Q: The target is a type II toxin-antitoxin system HicA family toxin from Pleosporales.

Target sequence: MKVNKRSYGTLRAMFPNTPEERRKEVDWDVFVAALGEAGFAARSGGGSMVSFKERAGTGTIIFHKPHPTPKIDPIMLQSMGKRMNKWFRWHRGVFAVVEKGDLD

Starting nanobody sequence: QVQLVESGGGSVQAGGSLRLSCAASGQISKFEQLGWFRQAPGKEREGVAALDTFLGRRYYADSVKGRFTVSLDNAKNTVYLQMNSLKPEDTALYYCAADEWWTPYLLRPESYAYWGQGTQVTVSA

Co-folded model of the target and the binder:
């Protein structure tokens, strides 16, 4: 999956390999955009629930927007990674950075 | 079933202004993203302006930034495109589009399931 540099850092932190990645905190809006670049569309589901749907498939997953601060702490981010691995077979190696020549 | 109906198209001279409207037959609040697209003869349909109610952001093609403004009136179930400083290059059939799902690609036609029939905008030199 090819994604921009910001999303790449976010998505790889769901499957951390370095101390910096294991400590990474991510804004909710950044996480949502990263999932969108990785092929998951979003829809509000009521309260803090947000549904994420595969654009190229039929799978869905629900994550809760954090309160009161809309930041995902590192433990929560890694837990989200485990769920994406279980249901969608995501792992650290499925992501790549979009190069200038990859546009369109 | 939701229907989108554009209005406000017409002919203007370069430098003029037009305001396009897109009325939804159902609750517009069910859509996470709404956009305006255009297609000139012999060209691909291209994104012009969009907004989302998911993150509360607005999006513009580089060719229209500073000239066009997208807005939403939930009470009237209507999205608007204010088009100022119009150029002959803005001549096209303009479409309203919407989707119940949000993506980061709001100016791409593939991101939208619901479409209007379009309204013609013609800008003469």
């Amino acid at each position: 999956m090819k994604v921009n540099k910001r999303s790449y850092g976010t998505l790889r932190a769901m499957f951390p390999n370095t101390p910096e990645e294991r400590r990474k905190e991510v804004d909710w809006d950044v996480f949502v955009a990263a999932l969108g670049e990785a092929g998951f569309a979003a829809r509000s589901g009521g309260g803090s629930m947000v549904s994420f749907k595969e654009r190229a498939g039929t799978g869905t997953i629900i994550f809760h927007k954090p309160h009161p601060t809309p930041k995902i702490d590192p433990i929560m981010l890694q837990s989200m990674g485990k769920r994406m691995n279980k249901w969608f077979r995501w792992h650290r190696g499925v992501f790549a950075v979009v190069e200038k020549g990859d546009l369109d | 079933q939701v229907q989108l109906v554009e209005s406000g198209g017409g002919s203007v001279q370069a430098g003029g202004s037009l305001r396009l409207s897109c009325a939804a037959s159902g609750q517009i609040s069910k859509f996470e993203q709404l956009g305006w697209f255009r297609q000139a003869p012999g060209k691909e349909r291209e994104g012009v302006a969009a907004l989302d109610t998911f993150l509360g952001r607005r999006y513009y093609a580089d060719s229209v930034k500073g000239r066009f403004t997208v807005s939403l009136d939930n009470a009237k179930n209507t999205v608007y495109l204010q088009m100022n400083s119009l150029k002959p290059e803005d001549t096209a059939l303009y479409y309203c589009a919407a989707d119940e799902w949000w993506t980061p690609y709001l100016l791409r036609p593939e991101s939208y399931a619901y479409w209007g029939q379009g309204t013609q905008v013609t800008v003469s030199a």

A: All the structures and binding effects discussed here are predicted rather than measured.

Q: With each chain numbered sequentially, if the binder gets T103H in CDR3, would you predict a stronger or weaker binder?

A: Neither; it is comparable to before. Threonine rests against target R55, and histidine keeps that contact while reaching target A41. Binder Y105 gains a hydrogen bond to target E37, but binder E32 loses one to target S44, and binder L55 eases off target D29. These changes may cancel out. The starting design remains our reference, the best so far.

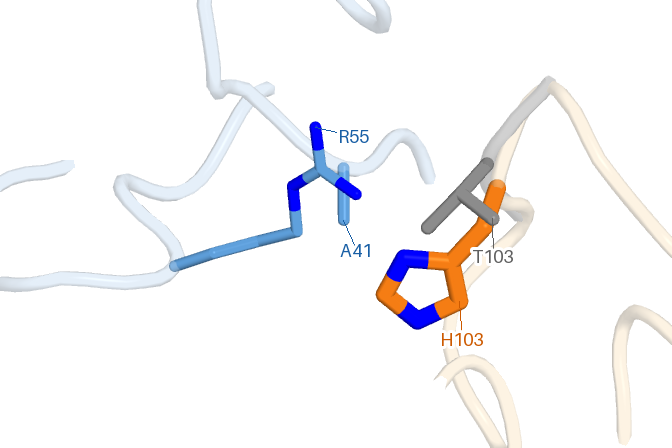
T103H beside target A41 and R55, with the old side chain gray, the new one orange and target residues blue. In every panel, a dashed line is a polar contact in that particular model; the text follows the consensus of the predictions, so the two can differ.

Q: What is the expected binding outcome of L55Y in CDR2?

A: Probably greatly diminished binding. Leucine lies against target D29, whereas the tyrosine candidate has no reliable placement on the target, so there are no new contacts to explain the drop. Leucine stays.

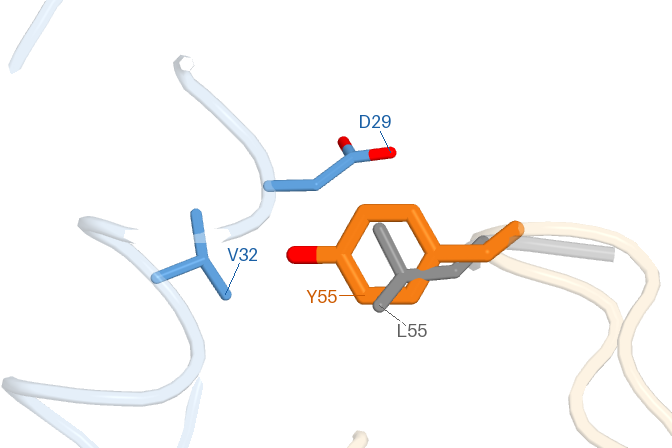
L55Y overlaid on the reference pose, near target D29 and V32.

Q: Is W102V in CDR3 something I'd regret ordering, binding-wise?

A: Probably; predicted binding gets much worse. The tryptophan covers target V32, A33 and A42, and its backbone hydrogen-bonds to that of A42. With valine, no convincing complex emerges. A side chain so small presumably cannot cover this nonpolar patch.

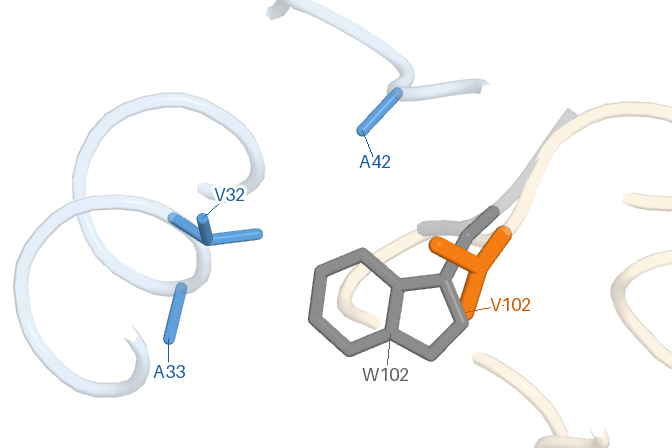
W102V overlaid on the reference pose, with target V32, A33 and A42.

Q: Would E32Q in CDR1 be a gain or a loss for binding to the target?

A: A predicted gain. Like glutamate, glutamine lies against target R43 and hydrogen-bonds to the backbone of target S44. The other hydrogen bond to S44 goes, as does the packing of binder L55 on target D29, so the contacts don't explain the improvement. One possibility is that a neutral amide costs less to withdraw from water than a carboxylate. This candidate becomes the reference.

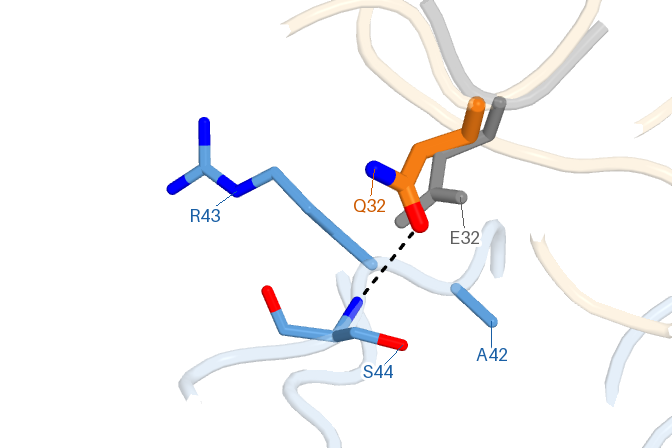
E32Q alongside target A42, R43 and S44.

Q: Rate Q32W, F54W, W101Y and W102E together, spanning all three CDRs: helps, hurts, or neutral?

A: Hurts badly, by prediction. In the reference, binder Q32 meets target R43 and S44, and binder F54 sits on target V32, A42 and V50. Binder W101 spreads over target strand residues A41 to R43 and S51 to K53, while binder W102 covers its nonpolar patch. The candidate cannot be placed with confidence. A charge on that patch may be costly, but no single substitution can be blamed, and none is kept.

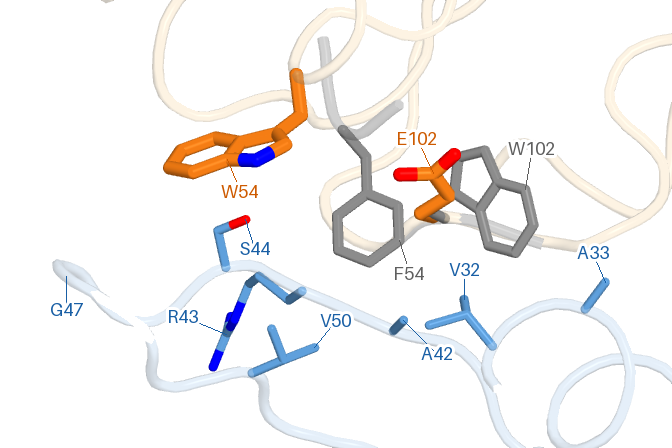
F54W and W102E overlaid on the reference pose, with target V32, A33, A42, R43, S44, G47 and V50.

Q: Can I order P104V in CDR3 without worrying about losing binding?

A: Yes, binding is expected to hold steady. Proline and valine both settle against target G36, where the lack of a side chain lets a small nonpolar group approach the helix. The proline ring seems dispensable, but with no clear gain the reference keeps it.

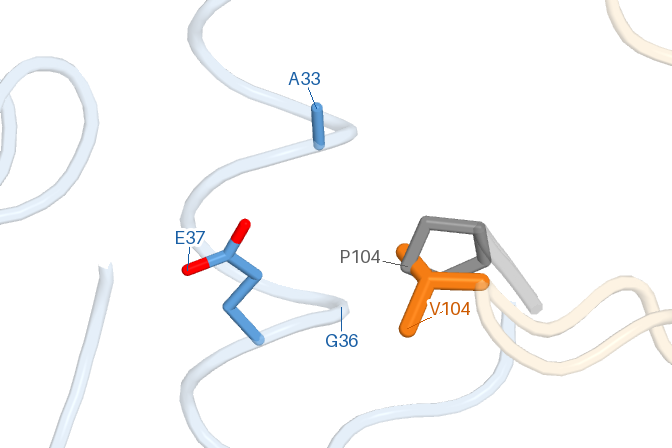
P104V next to target A33, G36 and E37.

Q: If Y105K is made in CDR3, would you call the result a stronger or weaker binder?

A: Neither; modelled binding is comparable. Tyrosine only grazes target G36, E37 and R55. Lysine just brushes E37, forming no salt bridge despite the opposite charge. A backbone hydrogen bond appears between binder E110 and target R55 without an evident payoff, and the reference stands.

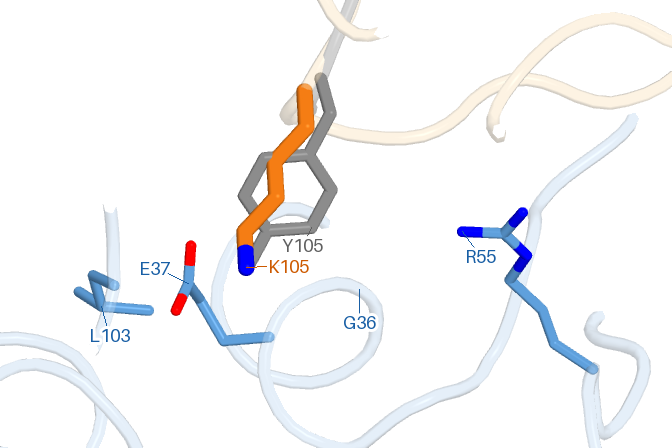
Y105K with target G36, E37, R55 and L103.

Q: What binding outcome do you expect from W102I?

A: Probably a steep decline. Where tryptophan spans target V32, A33 and A42, isoleucine yields no dependable bound arrangement. As with valine, being hydrophobic appears insufficient; the site likely needs a broad, flat side chain.

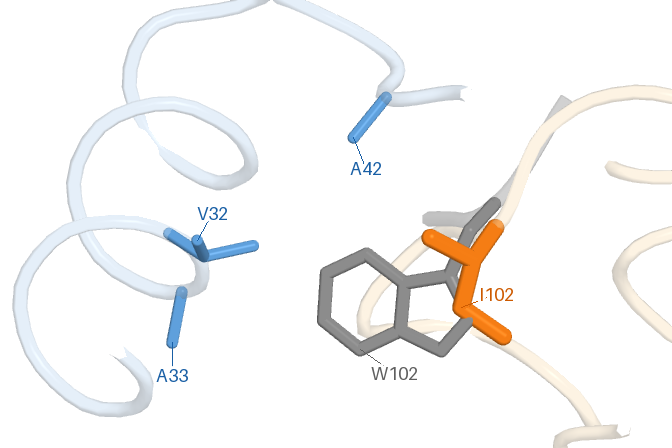
W102I overlaid on the reference pose, beside target V32, A33 and A42.

Q: Would I regret ordering R57N in CDR2?

A: Not really; predicted binding is about unchanged. Arginine forms a salt bridge with target D29, while asparagine makes no lasting contact. The bridge apparently adds little, perhaps because water competes well for both charges. The reference retains arginine.

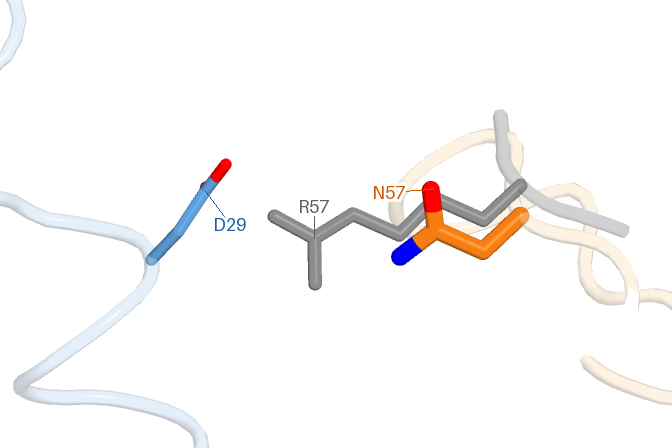
R57N and target D29.

Q: Would F54S in CDR2 be a gain or a loss?

A: A large predicted loss. Phenylalanine nestles against target V32, A42 and V50, a nonpolar surface where helix meets strands. With serine, the binder's position becomes uncertain. A small polar group probably leaves that surface uncovered.

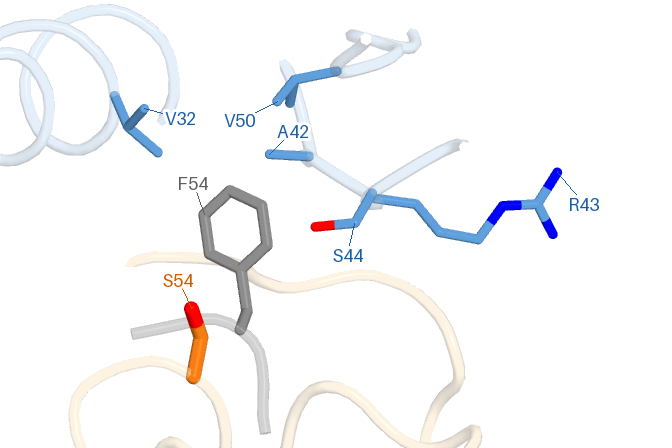
F54S with target V32, A42, R43, S44 and V50.

Q: Rate F54T: helps, hurts, or neutral?

A: Hurts, with far weaker computed binding. Of the ring's partners, threonine reaches only target V32, and faintly. Binder L55 now leans on target D29 and V32, and binder Y105 on target R55, while binder R57 loses its salt bridge. The added contacts apparently cannot replace the nonpolar bulk at binder position 54, so phenylalanine stays.

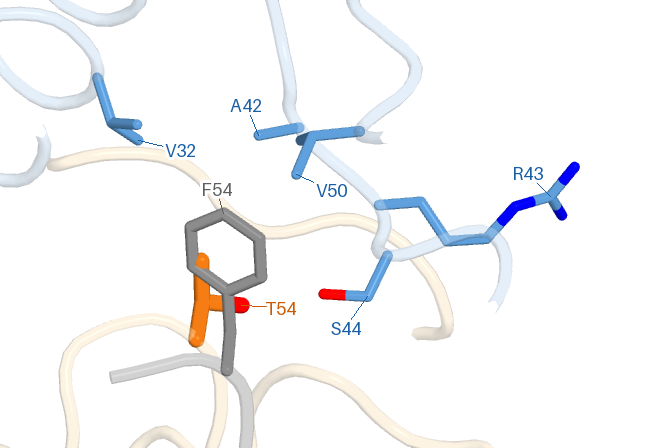
F54T among target V32, A42, R43, S44 and V50.

Q: Can I order L55F without worrying about losing binding?

A: Yes, binding is predicted to improve. The reference's leucine only skims target D29, whereas phenylalanine presses against both D29 and V32 on that helix. Binder F54 also gains contact with target R43, and binder E110 a backbone hydrogen bond with target R55. Better coverage of the helix plausibly accounts for the gain. Tyrosine's very different result suggests its hydroxyl is unwelcome, although that candidate also lacks E32Q. L55F joins E32Q in the reference.

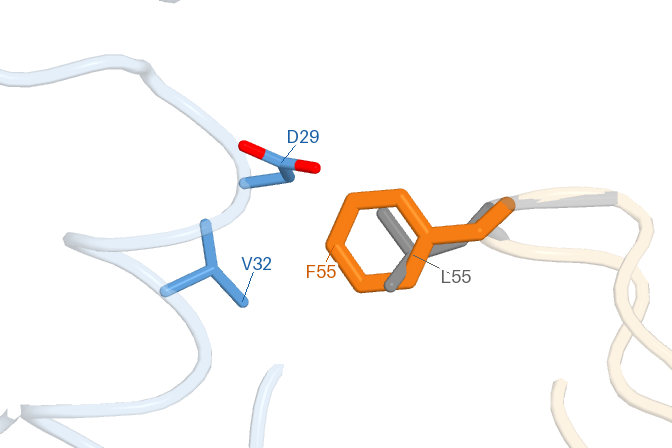
L55F beside target D29 and V32.

Q: If T103H is made on this reference, is the result a stronger or weaker binder?

A: Neither; the prediction is again comparable. Histidine adds target A41 to threonine's contact with target R55, and nothing else shifts. An extra contact need not mean better binding, and the reference is unchanged.

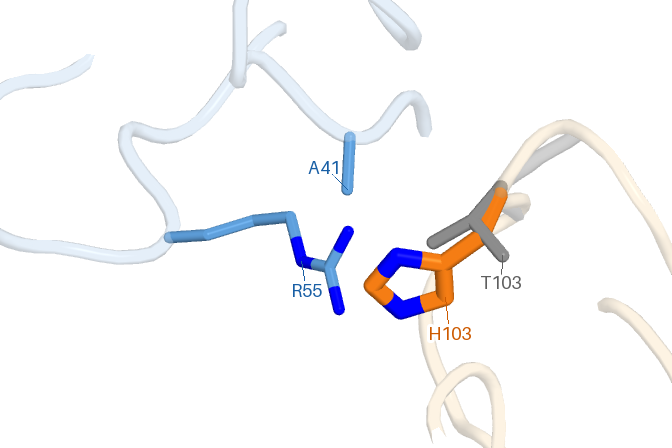
T103H next to target A41 and R55.

Q: What is the expected outcome of combining F54L, T103H, P104V and Y105H?

A: Probably improved binding. In CDR3, H103 adds target A41 while keeping target R55. Binder V104 extends proline's contact with target G36 to A33 and E37, and binder H105 hydrogen-bonds to E37, which tyrosine hardly reaches. In CDR2, L54 only brushes target V32, A42 and S44, where phenylalanine lies firmly against those plus R43 and V50. Binder R57 gains packing on target D29, and binder E110 loses its bond to target R55.

A closer fit of CDR3 along the helix may offset the looser fit at binder position 54. Still, T103H and P104V are each neutral alone and the others are not isolated, so the credit belongs to the set. All four enter the reference.

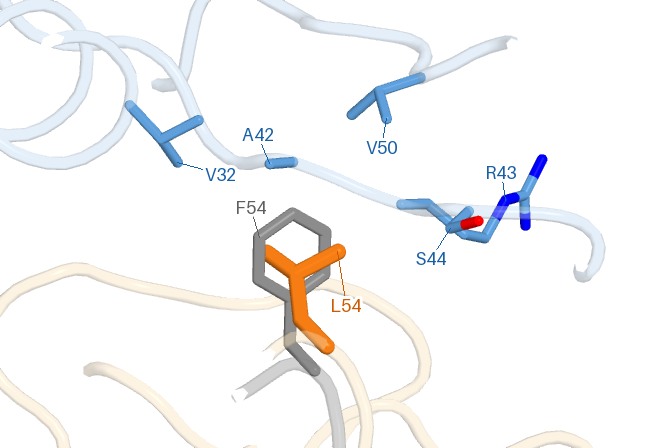
F54L with target V32, A42, R43, S44 and V50.

Q: Is a candidate with L54N and R57P in CDR2, plus E100I and R108E in CDR3, something I'd regret ordering?

A: Probably; modelled binding gets far worse. In the reference, binder R57 and E100 form salt bridges with target D29 and R43, respectively. Binder L54 lightly touches target V32, A42 and S44, and binder R108 grazes target L103. The candidate has no trustworthy bound structure. It removes the binder's charge from both bridges, makes position 54 polar and may distort CDR2 with proline, but these effects can't be separated. The reference stays.

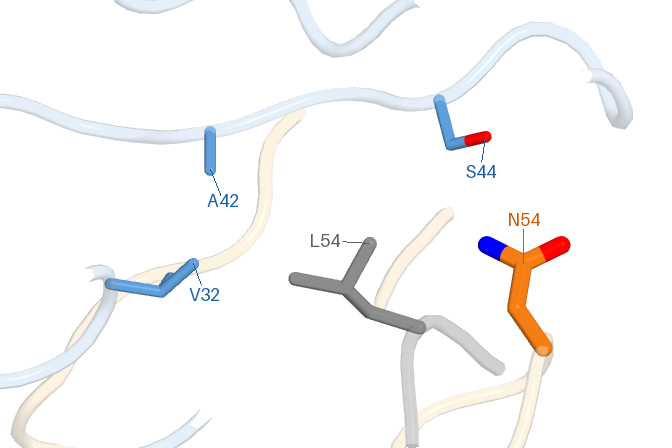
L54N overlaid on the reference pose, near target V32, A42 and S44.

Q: Would W102F be a gain or a loss for binding?

A: A predicted loss. Phenylalanine preserves the contacts with target V32 and A42, including the backbone hydrogen bond, but gives up target A33. Binder F55 picks up target W28, while binder V104 loses target E37. The smaller ring seems able to hold the binder in place, unlike valine or isoleucine, yet covers less of the patch. Tryptophan stays.

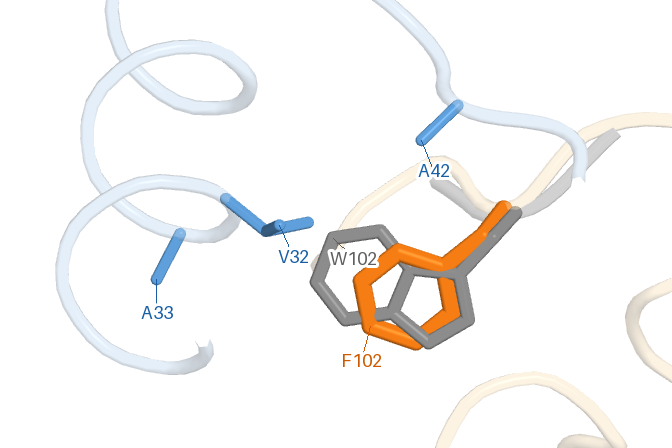
W102F beside target V32, A33 and A42.

Q: Which design is best overall?

A: The one carrying E32Q, F54L, L55F, T103H, P104V and Y105H. It is predicted to bind far better than the start, and its interface is modelled with confidence.

Final sequence: QVQLVESGGGSVQAGGSLRLSCAASGQISKFQQLGWFRQAPGKEREGVAALDTLFGRRYYADSVKGRFTVSLDNAKNTVYLQMNSLKPEDTALYYCAADEWWHVHLLRPESYAYWGQGTQVTVSA

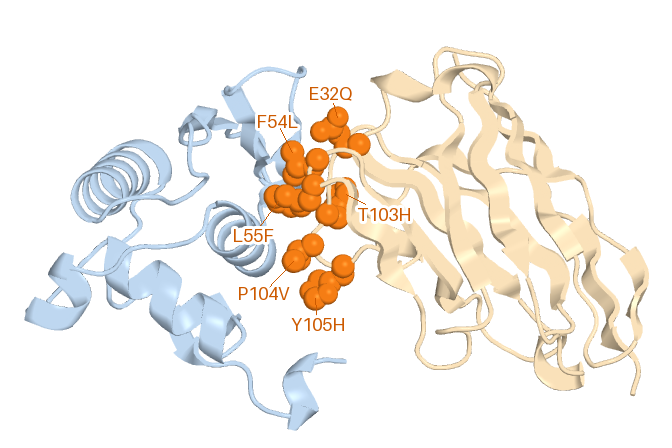
The whole final complex, with the target pale blue, the binder pale orange and side chains that differ from the start as orange spheres.

Q: What does this target want from a binder?

A: The predictions favor broad nonpolar coverage where the target's helix meets its strands, around V32, A33 and A42. Binder position 102 does best with tryptophan among the residues tried. Its neighbor W101 spans the strands, though it is never changed alone. In CDR2, they favor phenylalanine at 55 and a sizable hydrophobic residue at 54, either phenylalanine or, alongside the CDR3 substitutions, leucine.

Around that core, they favor glutamine at binder position 32, against target R43 and S44. Binder H103, V104 and H105 are supported as a group with L54, with H103 meeting target A41 and R55 and the other two meeting the helix around target E37. Binder E100 pairs with target R43, although its separate worth is unknown, while the bridge from binder R57 to target D29 appears optional.

On the binder, the predictions argue against shrinking W102, especially to valine or isoleucine, against small polar residues at 54, and against tyrosine at 55.